Biochemist: How does a small helical protein hold a surface that mixes greasy and aromatic side chains with charged ones? Covering the first kind risks burying the second without partners. That is the problem at this site on an EamA domain-containing protein from Synchytrium endobioticum.

The target sequence is: MAPPLSKNPRVPQYILGVGFLGAGAACVLFPQRTMALSLTSPFRTATEVLLMRCFGAQAMLVGLSWCTLKPTKQAFTCFGLSMLPFFYFNYWAIARSRLFTRSRRWHMLCTAIADSCIVTATWA

The starting minibinder, of 82 residues, is: NPKEEERKEAIKGYRNMIQLFDIILRFLDGYADEFAEDIEKEKDPELKGLLKELLGETKGIRAKVAELRAATAAELAEAEAA

Predicted starting complex, target first:
Amino acid sequence: MAPPLSKNPRVPQYILGVGFLGAGAACVLFPQRTMALSLTSPFRTATEVLLMRCFGAQAMLVGLSWCTLKPTKQAFTCFGLSMLPFFYFNYWAIARSRLFTRSRRWHMLCTAIADSCIVTATWA
Amino acid sequence: NPKEEERKEAIKGYRNMIQLFDIILRFLDGYADEFAEDIEKEKDPELKGLLKELLGETKGIRAKVAELRAATAAELAEAEAA
């Protein structure tokens, strides 16, 4: 068991909050650029742009929620576990459908969020 | 007795969490099986390397979920023994 010294659940709480707010704002404000980072095909229709902005708005809501919630063991456990469907989605999007670029960035981000939340849940 | 009711609520919560962890461990085992199968079939070395990373990360998270389940089961056992 790692030593628990200096573990403060407010630190991962605010990293998640600010991170989701920032990433979401980028999707809302710059939808074509954010789609170009992740998608292999040109998705430039008005509907696709709207959906990217909607995705960004939802990510901002998640970020705001993290900035304001009480950082409990259950909150980190539930959020970390909620990332696990994205493991399968990222695999499918990269390897089978090929809709995502072959960037490890998306999978590494989902893994880092899940790992950090699960580790934080052991200390909260 | 409010303390006894609080203990009974905690026990119920622990049992529900263990059931959730068991479902998730089963899903992660399924993910790992699919990734391993696709790794064997994949001929592109860059994509094969990416799939191996995904498999390793899935197994790593599975181990951490299993640790969390074990800790929850220990807390449940203590609460039930009181």

Structural biologist: Two binder helices and their connecting loop lie against a mostly helical face of the target. Every structure and every change in binding here is a model's prediction, not a measurement. Each variant is built on and compared with the baseline, the best design so far.

Biochemist: What does E34L+L50M+E53K+E57K do to the binder?

Structural biologist: It makes a poorer predicted binder, with no reliable pose. In the baseline, binder Glu34 and Glu53 form salt bridges with target Arg96 and Arg104, Glu57 hydrogen-bonds to target His107, and Leu50 rests on target Ile94 and Arg104. Removing acids and adding lysines probably suits this basic patch badly.

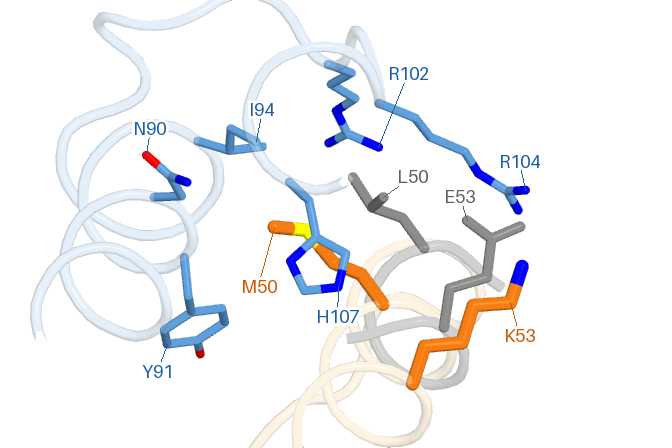
L50M and E53K near target Ile94, Arg104 and His107, with old side chains gray, new ones orange and target residues blue. Only one of the repeated predictions is pictured each time, with dashes for its possible hydrogen bonds; only those that persist from model to model count as bonds in the text.

Biochemist: And L51F+E75I?

Structural biologist: The calculation disfavors it and cannot place it confidently. Binder Leu51 normally sits against target Tyr91 and Ala95, where a rigid ring may not fit. Isoleucine also cannot replace the salt bridge from binder Glu75 to target Lys73. Either could matter.

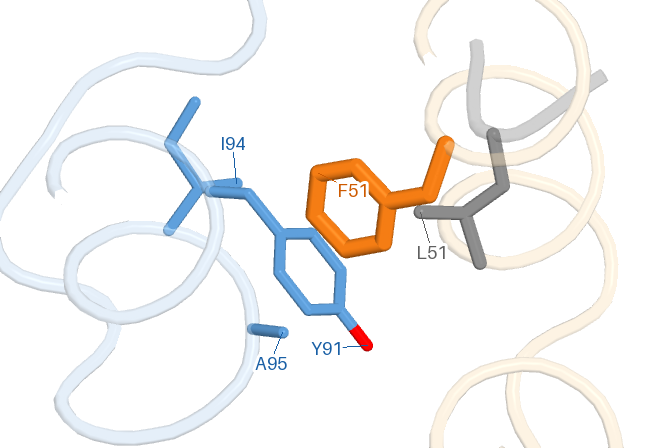
L51F beside target Tyr91, Ile94 and Ala95.

Biochemist: What about Y31F+I61F?

Structural biologist: That is a far better predicted binder and becomes the baseline. On the first helix, Tyr31 touches target Tyr88, whereas Phe31 also meets Leu84 and Phe87. On the second, Ile61 touches target Phe87, whereas Phe61 also reaches Ala114 and Ile118. Binder Phe27 gains target Leu84, though Glu34 loses its hydrogen bond to target Tyr88. Broader nonpolar burial is the likely benefit, but I cannot divide the credit between the rings.

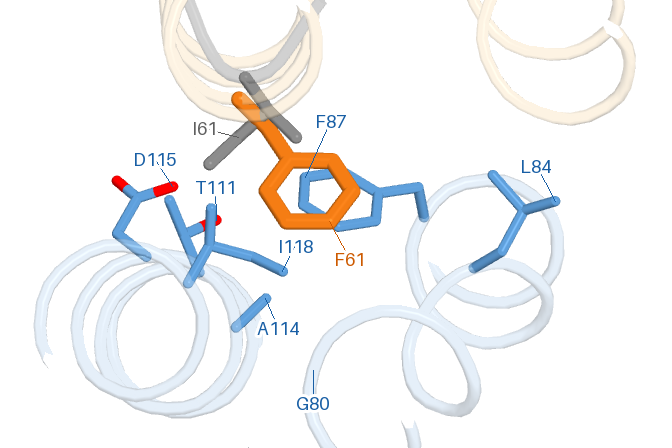
I61F among target Phe87, Ala114 and Ile118.

Biochemist: How does I24L+D38L fare?

Structural biologist: It is strongly disfavored by the calculation, and its placement is uncertain. Baseline Ile24 lies on target Leu81, while Asp38 hydrogen-bonds to target Tyr91 and pairs with Arg96. Leucine at 38 can do neither, which seems more serious than reshaping a hydrocarbon at 24.

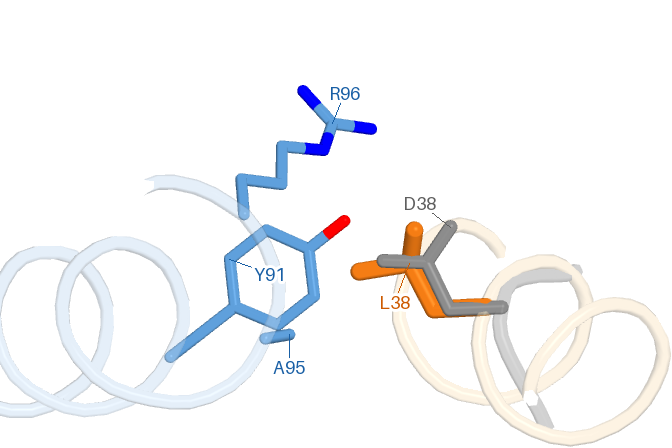
D38L, laid onto the baseline's pose, near target Tyr91, Ala95 and Arg96.

Biochemist: Take E34L+L51F+E57Y+K64R.

Structural biologist: A much poorer predicted binder results, without a trustworthy pose. Binder Glu34 is only marginally engaged by now, but Glu57 hydrogen-bonds to target His107 and Thr111, an arrangement a bulky tyrosine might disrupt. Binder Leu51, on target Ala95, and Lys64, along Asp115, Ile118 and Val119, also grow, so crowding is possible.

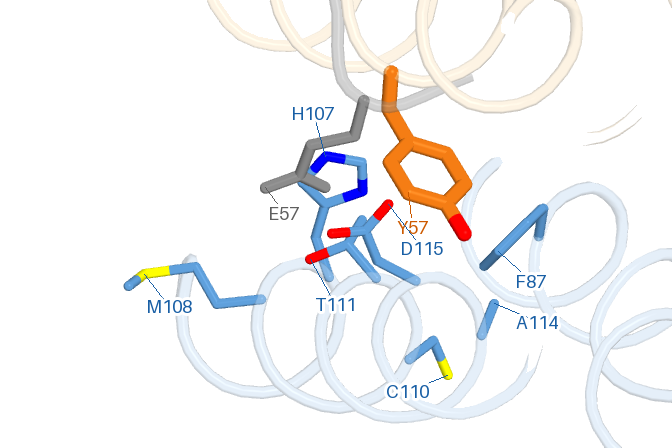
E57Y near target His107 and Thr111.

Biochemist: What happens with L47Q+E53F?

Structural biologist: The calculation disfavors it heavily. Binder Leu47 only grazes the target, while Gln47 hydrogen-bonds to the backbone of target Ile94 and leans on Arg98. Phe53 lies against target Arg104 and Met108 but gives up the salt bridge to Arg104, and binder Phe31 trades target Leu84 for Tyr91. The new contacts apparently fail to repay the losses.

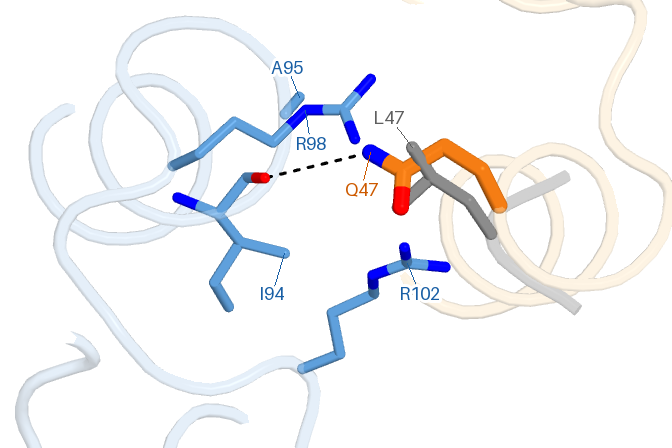
L47Q near target Ile94 and Arg98.

Biochemist: And E34D+L50R?

Structural biologist: It is a far poorer predicted binder, with no dependable pose. Aspartate shortens an already peripheral acid. Binder Leu50 lies among target Ile94, Arg102 and His107, so arginine there would bring positive charge into basic surroundings, plausibly the greater cost.

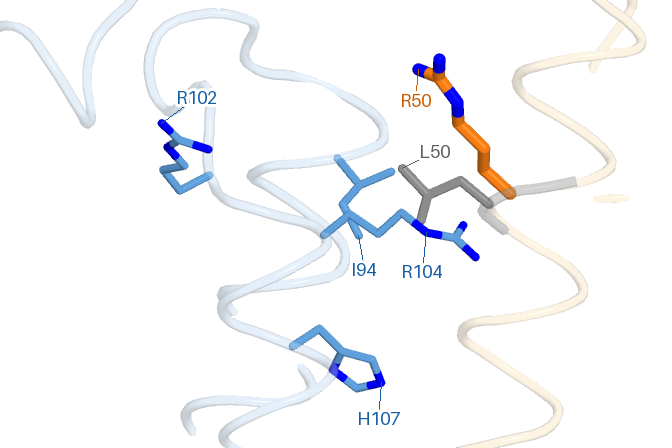
L50R near target Ile94, Arg102, Arg104 and His107.

Biochemist: Suppose the edits are L28F+F31I.

Structural biologist: That variant is disfavored by the calculation. Binder Phe28 keeps the contact Leu28 makes with target Leu84 and adds Phe87, but Ile31 retains only Tyr88, releasing Leu84 and Phe87. The second helix also loses packing against target Thr111 and Val119. A ring one turn away seems not to substitute for the ring at 31.

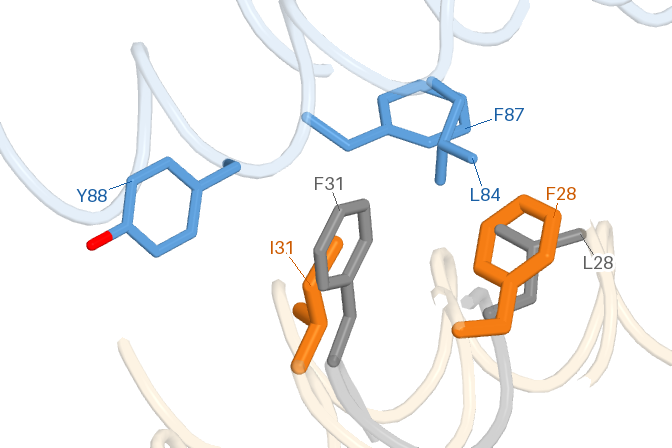
L28F and F31I against target Leu84, Phe87 and Tyr88.

Biochemist: What of F27M+F35Y+E53D+F61L?

Structural biologist: It is a poorer predicted binder. Binder Tyr35 still meets target Tyr91, and Asp53 preserves the bridge to target Arg104. However, Met27 loses hold of target Leu84, and Leu61 touches Phe87 and Ala114 without reaching Ile118. Binder Phe21 also leaves target Thr77 and Leu81, and Glu57 loses its hydrogen bond to Thr111. Thinner packing overall may explain the decline.

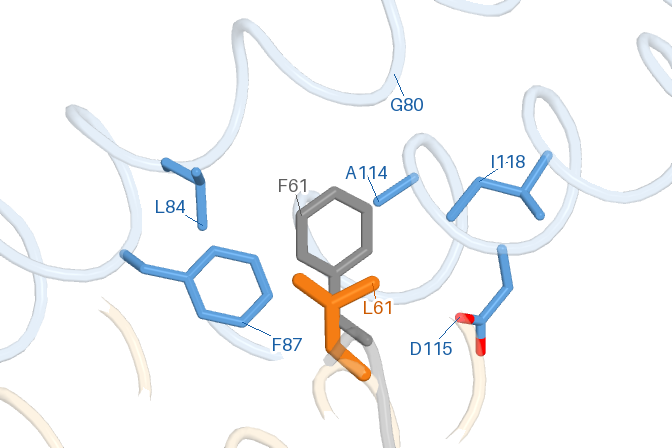
F61L near target Phe87, Ala114 and Ile118.

Biochemist: How about L47D+E57S+F61K+V65F?

Structural biologist: It is sharply disfavored by the calculation, and no convincing pose emerges. Lysine would put a charge where binder Phe61 covers nonpolar target residues, and serine may be too short for the hydrogen bonds of Glu57. The edits at loosely engaged Leu47 and at Val65, beside target Leu81, could contribute too.

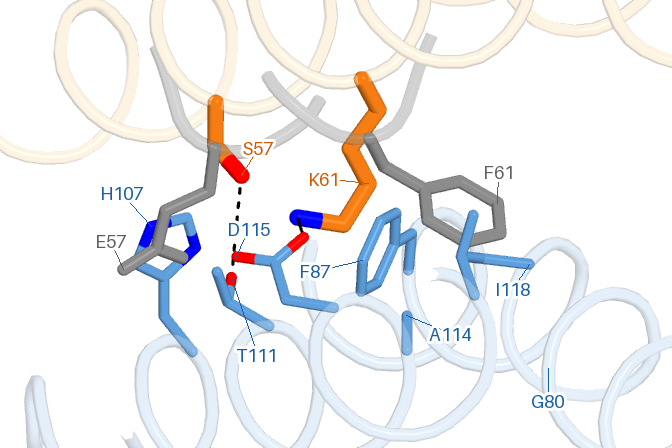
F61K and E57S near target Phe87, His107, Thr111 and Ile118.

Biochemist: And I24Y+L47V?

Structural biologist: The calculation favors it, so both edits join the baseline. Where binder Ile24 touches target Leu81, Tyr24 spans Leu81 and Leu84, while Val47 stays peripheral, like the leucine it replaces. Binder Glu34 gains a hydrogen bond to target Tyr91, loop residue Asp44 switches from target Arg102 to Arg98, and Glu42 and Glu53 lose salt bridges. Wider coverage of the leucines is a plausible cause, though much shifts at once.

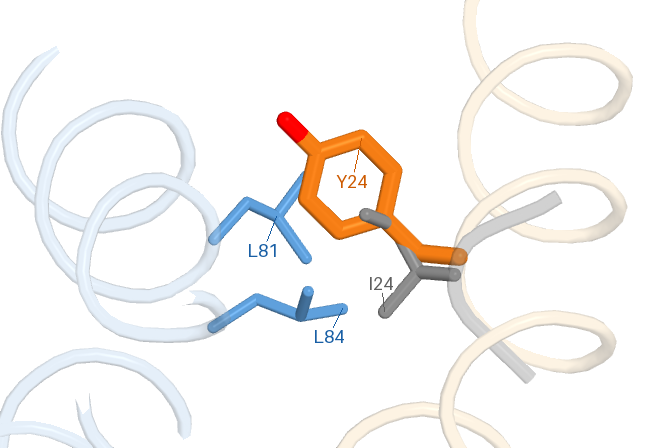
I24Y against target Leu81 and Leu84.

Biochemist: What does N16H+L54I give?

Structural biologist: A much poorer predicted binder. Neither side chain at binder position 16 keeps steady contact with the target. Leu54, though, touches target Asn90, Tyr91 and His107, and Ile54 keeps only His107. Binder Glu34 also exchanges target Tyr91 for Arg96. Branching nearer the backbone may leave isoleucine the wrong shape to cover Tyr91.

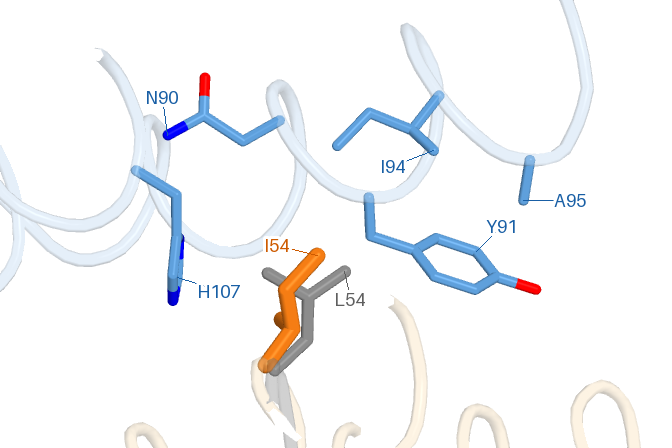
L54I near target Asn90, Tyr91 and His107.

Biochemist: Consider E46D+E75N.

Structural biologist: The calculation disfavors it by a wide margin. Binder Glu46 just brushes target Arg102, Glu75 pairs with target Lys73, and neither replacement holds a steady contact. Binder Phe31 loses target Leu84 and Glu34 loses Tyr91, although loop salt bridges form. Glu75 may anchor one end, but these contacts do not fully explain so large a drop.

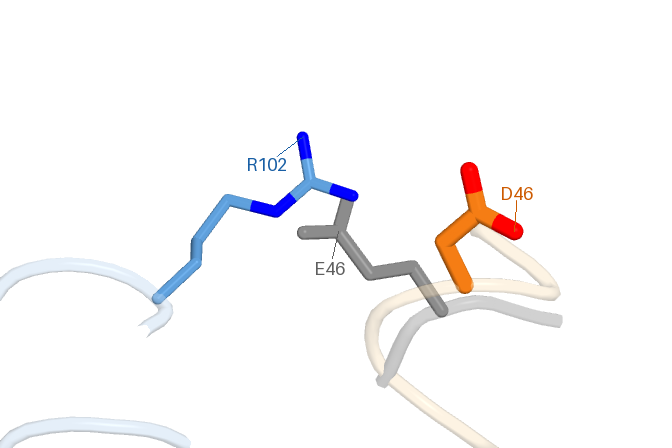
E46D near target Arg102.

Biochemist: What about D38Q+E53Q?

Structural biologist: That is a far poorer predicted binder, and the pose is unresolved. Binder Asp38 engages target Tyr91 and Arg96, and Glu53 now hydrogen-bonds to target His107. Amides can form hydrogen bonds but not salt bridges, so charge probably matters here, though Gln38 is also longer than aspartate.

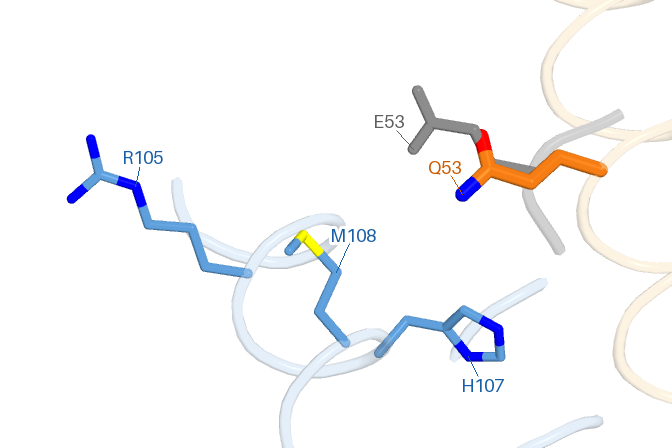
E53Q near target Arg105, His107 and Met108.

Biochemist: And E57M+F61L?

Structural biologist: It is strongly disfavored by the calculation, with no credible placement. Methionine forfeits the hydrogen bonds from binder Glu57 to target His107 and Thr111, and leucine offers less surface than Phe61 spreads over target Phe87, Ala114, Asp115 and Ile118. Weakening neighboring helical turns together may loosen the second helix.

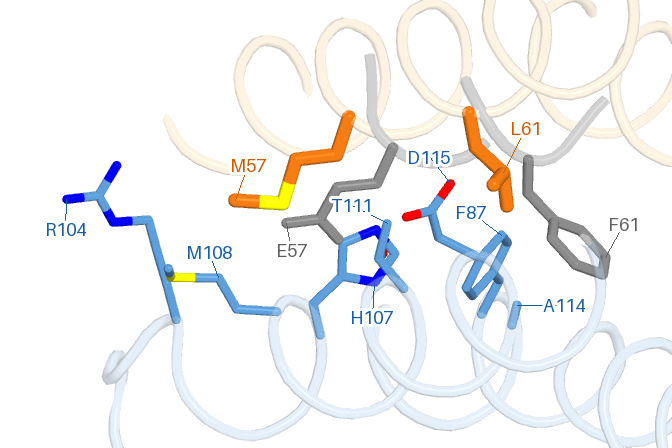
E57M and F61L near target Phe87, His107, Thr111 and Ala114.

Biochemist: How does E53L+V65M compare?

Structural biologist: It is a much poorer predicted binder, again without a reliable pose. Leucine removes the charge of binder Glu53 and its hydrogen bond to target His107, while methionine might crowd the spot where Val65 meets target Leu81. Every variant replacing Glu53 has fallen behind, always alongside other edits.

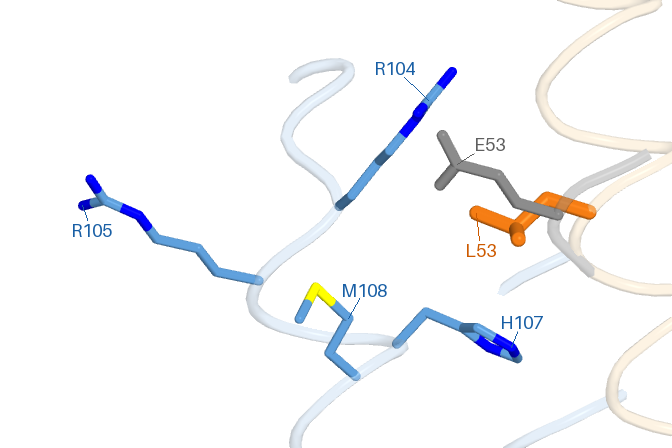
E53L near target Arg104, His107 and Met108.

Biochemist: What about F27M+F35V+L50Q+K64H?

Structural biologist: It is favored by the calculation, and all its edits carry forward. Binder Met27 and Val35 preserve contact with target Leu84 and Tyr91. Gln50 keeps Ile94 but drops Ala95, Arg102 and His107. His64 surrenders the salt bridge from Lys64 to target Asp115, yet still touches Asp115 and Val119 and adds Ile118.

Elsewhere, binder Tyr24 gains a hydrogen bond to the backbone of target Leu81, Phe31 reaches Tyr91, and Leu51 reaches Ile94, while binder Leu20, Phe21 and Leu28 lose contacts. The helices may simply seat better. F27M also appears in a disfavored variant, so context probably matters.

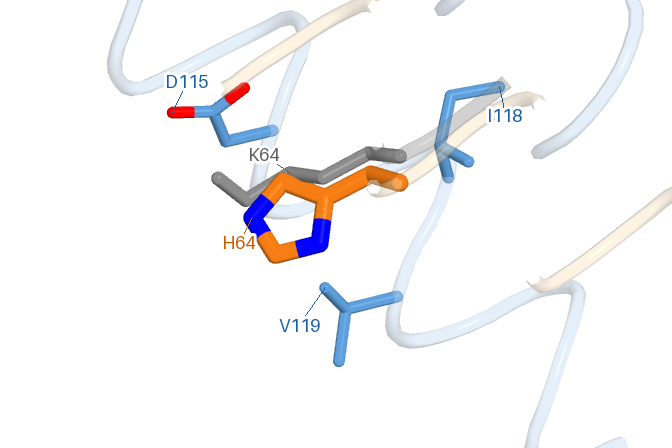
K64H against target Asp115, Ile118 and Val119.

Biochemist: Which design comes out best overall?

Structural biologist: That last one, which carries I24Y+F27M+Y31F+F35V+L47V+L50Q+I61F+K64H. It is a far better predicted binder than the start, and its interface is modelled confidently.

Its sequence is: NPKEEERKEAIKGYRNMIQLFDIYLRMLDGFADEVAEDIEKEKDPEVKGQLKELLGETKGFRAHVAELRAATAAELAEAEAA

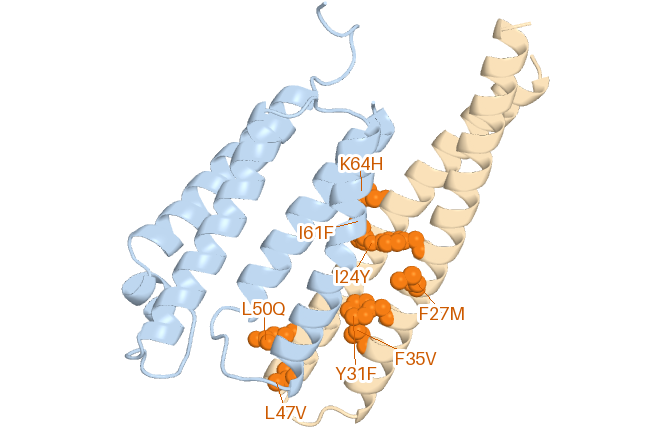
The final complex, with the target pale blue, the binder pale orange and side chains differing from the start as orange spheres.

Biochemist: So what does this target want from a binder?

Structural biologist: No edit appears alone, so the preferences are inferred. The predictions favor aromatic rings at binder positions 24, 31 and 61, covering the nonpolar stretch that includes target Leu81, Leu84, Phe87, Tyr88, Ala114 and Ile118. They favor leucines at binder 51 and 54 against target Tyr91, and valine at 65 against Leu81 and Ile118. Binder positions 27, 35, 47, 50 and 64 accept some substitutions, depending on their company.

Around that core, the predictions favor keeping the binder's acids: Asp38 for target Tyr91 and Arg96, Glu53 for Arg104, Glu57 for His107, and Glu75 for Lys73. They argue against neutralizing those acids, adding positive charge near target Arg102, Arg104 and His107, enlarging binder 51 or 65, and replacing the phenylalanines at 31 and 61 with smaller or charged side chains.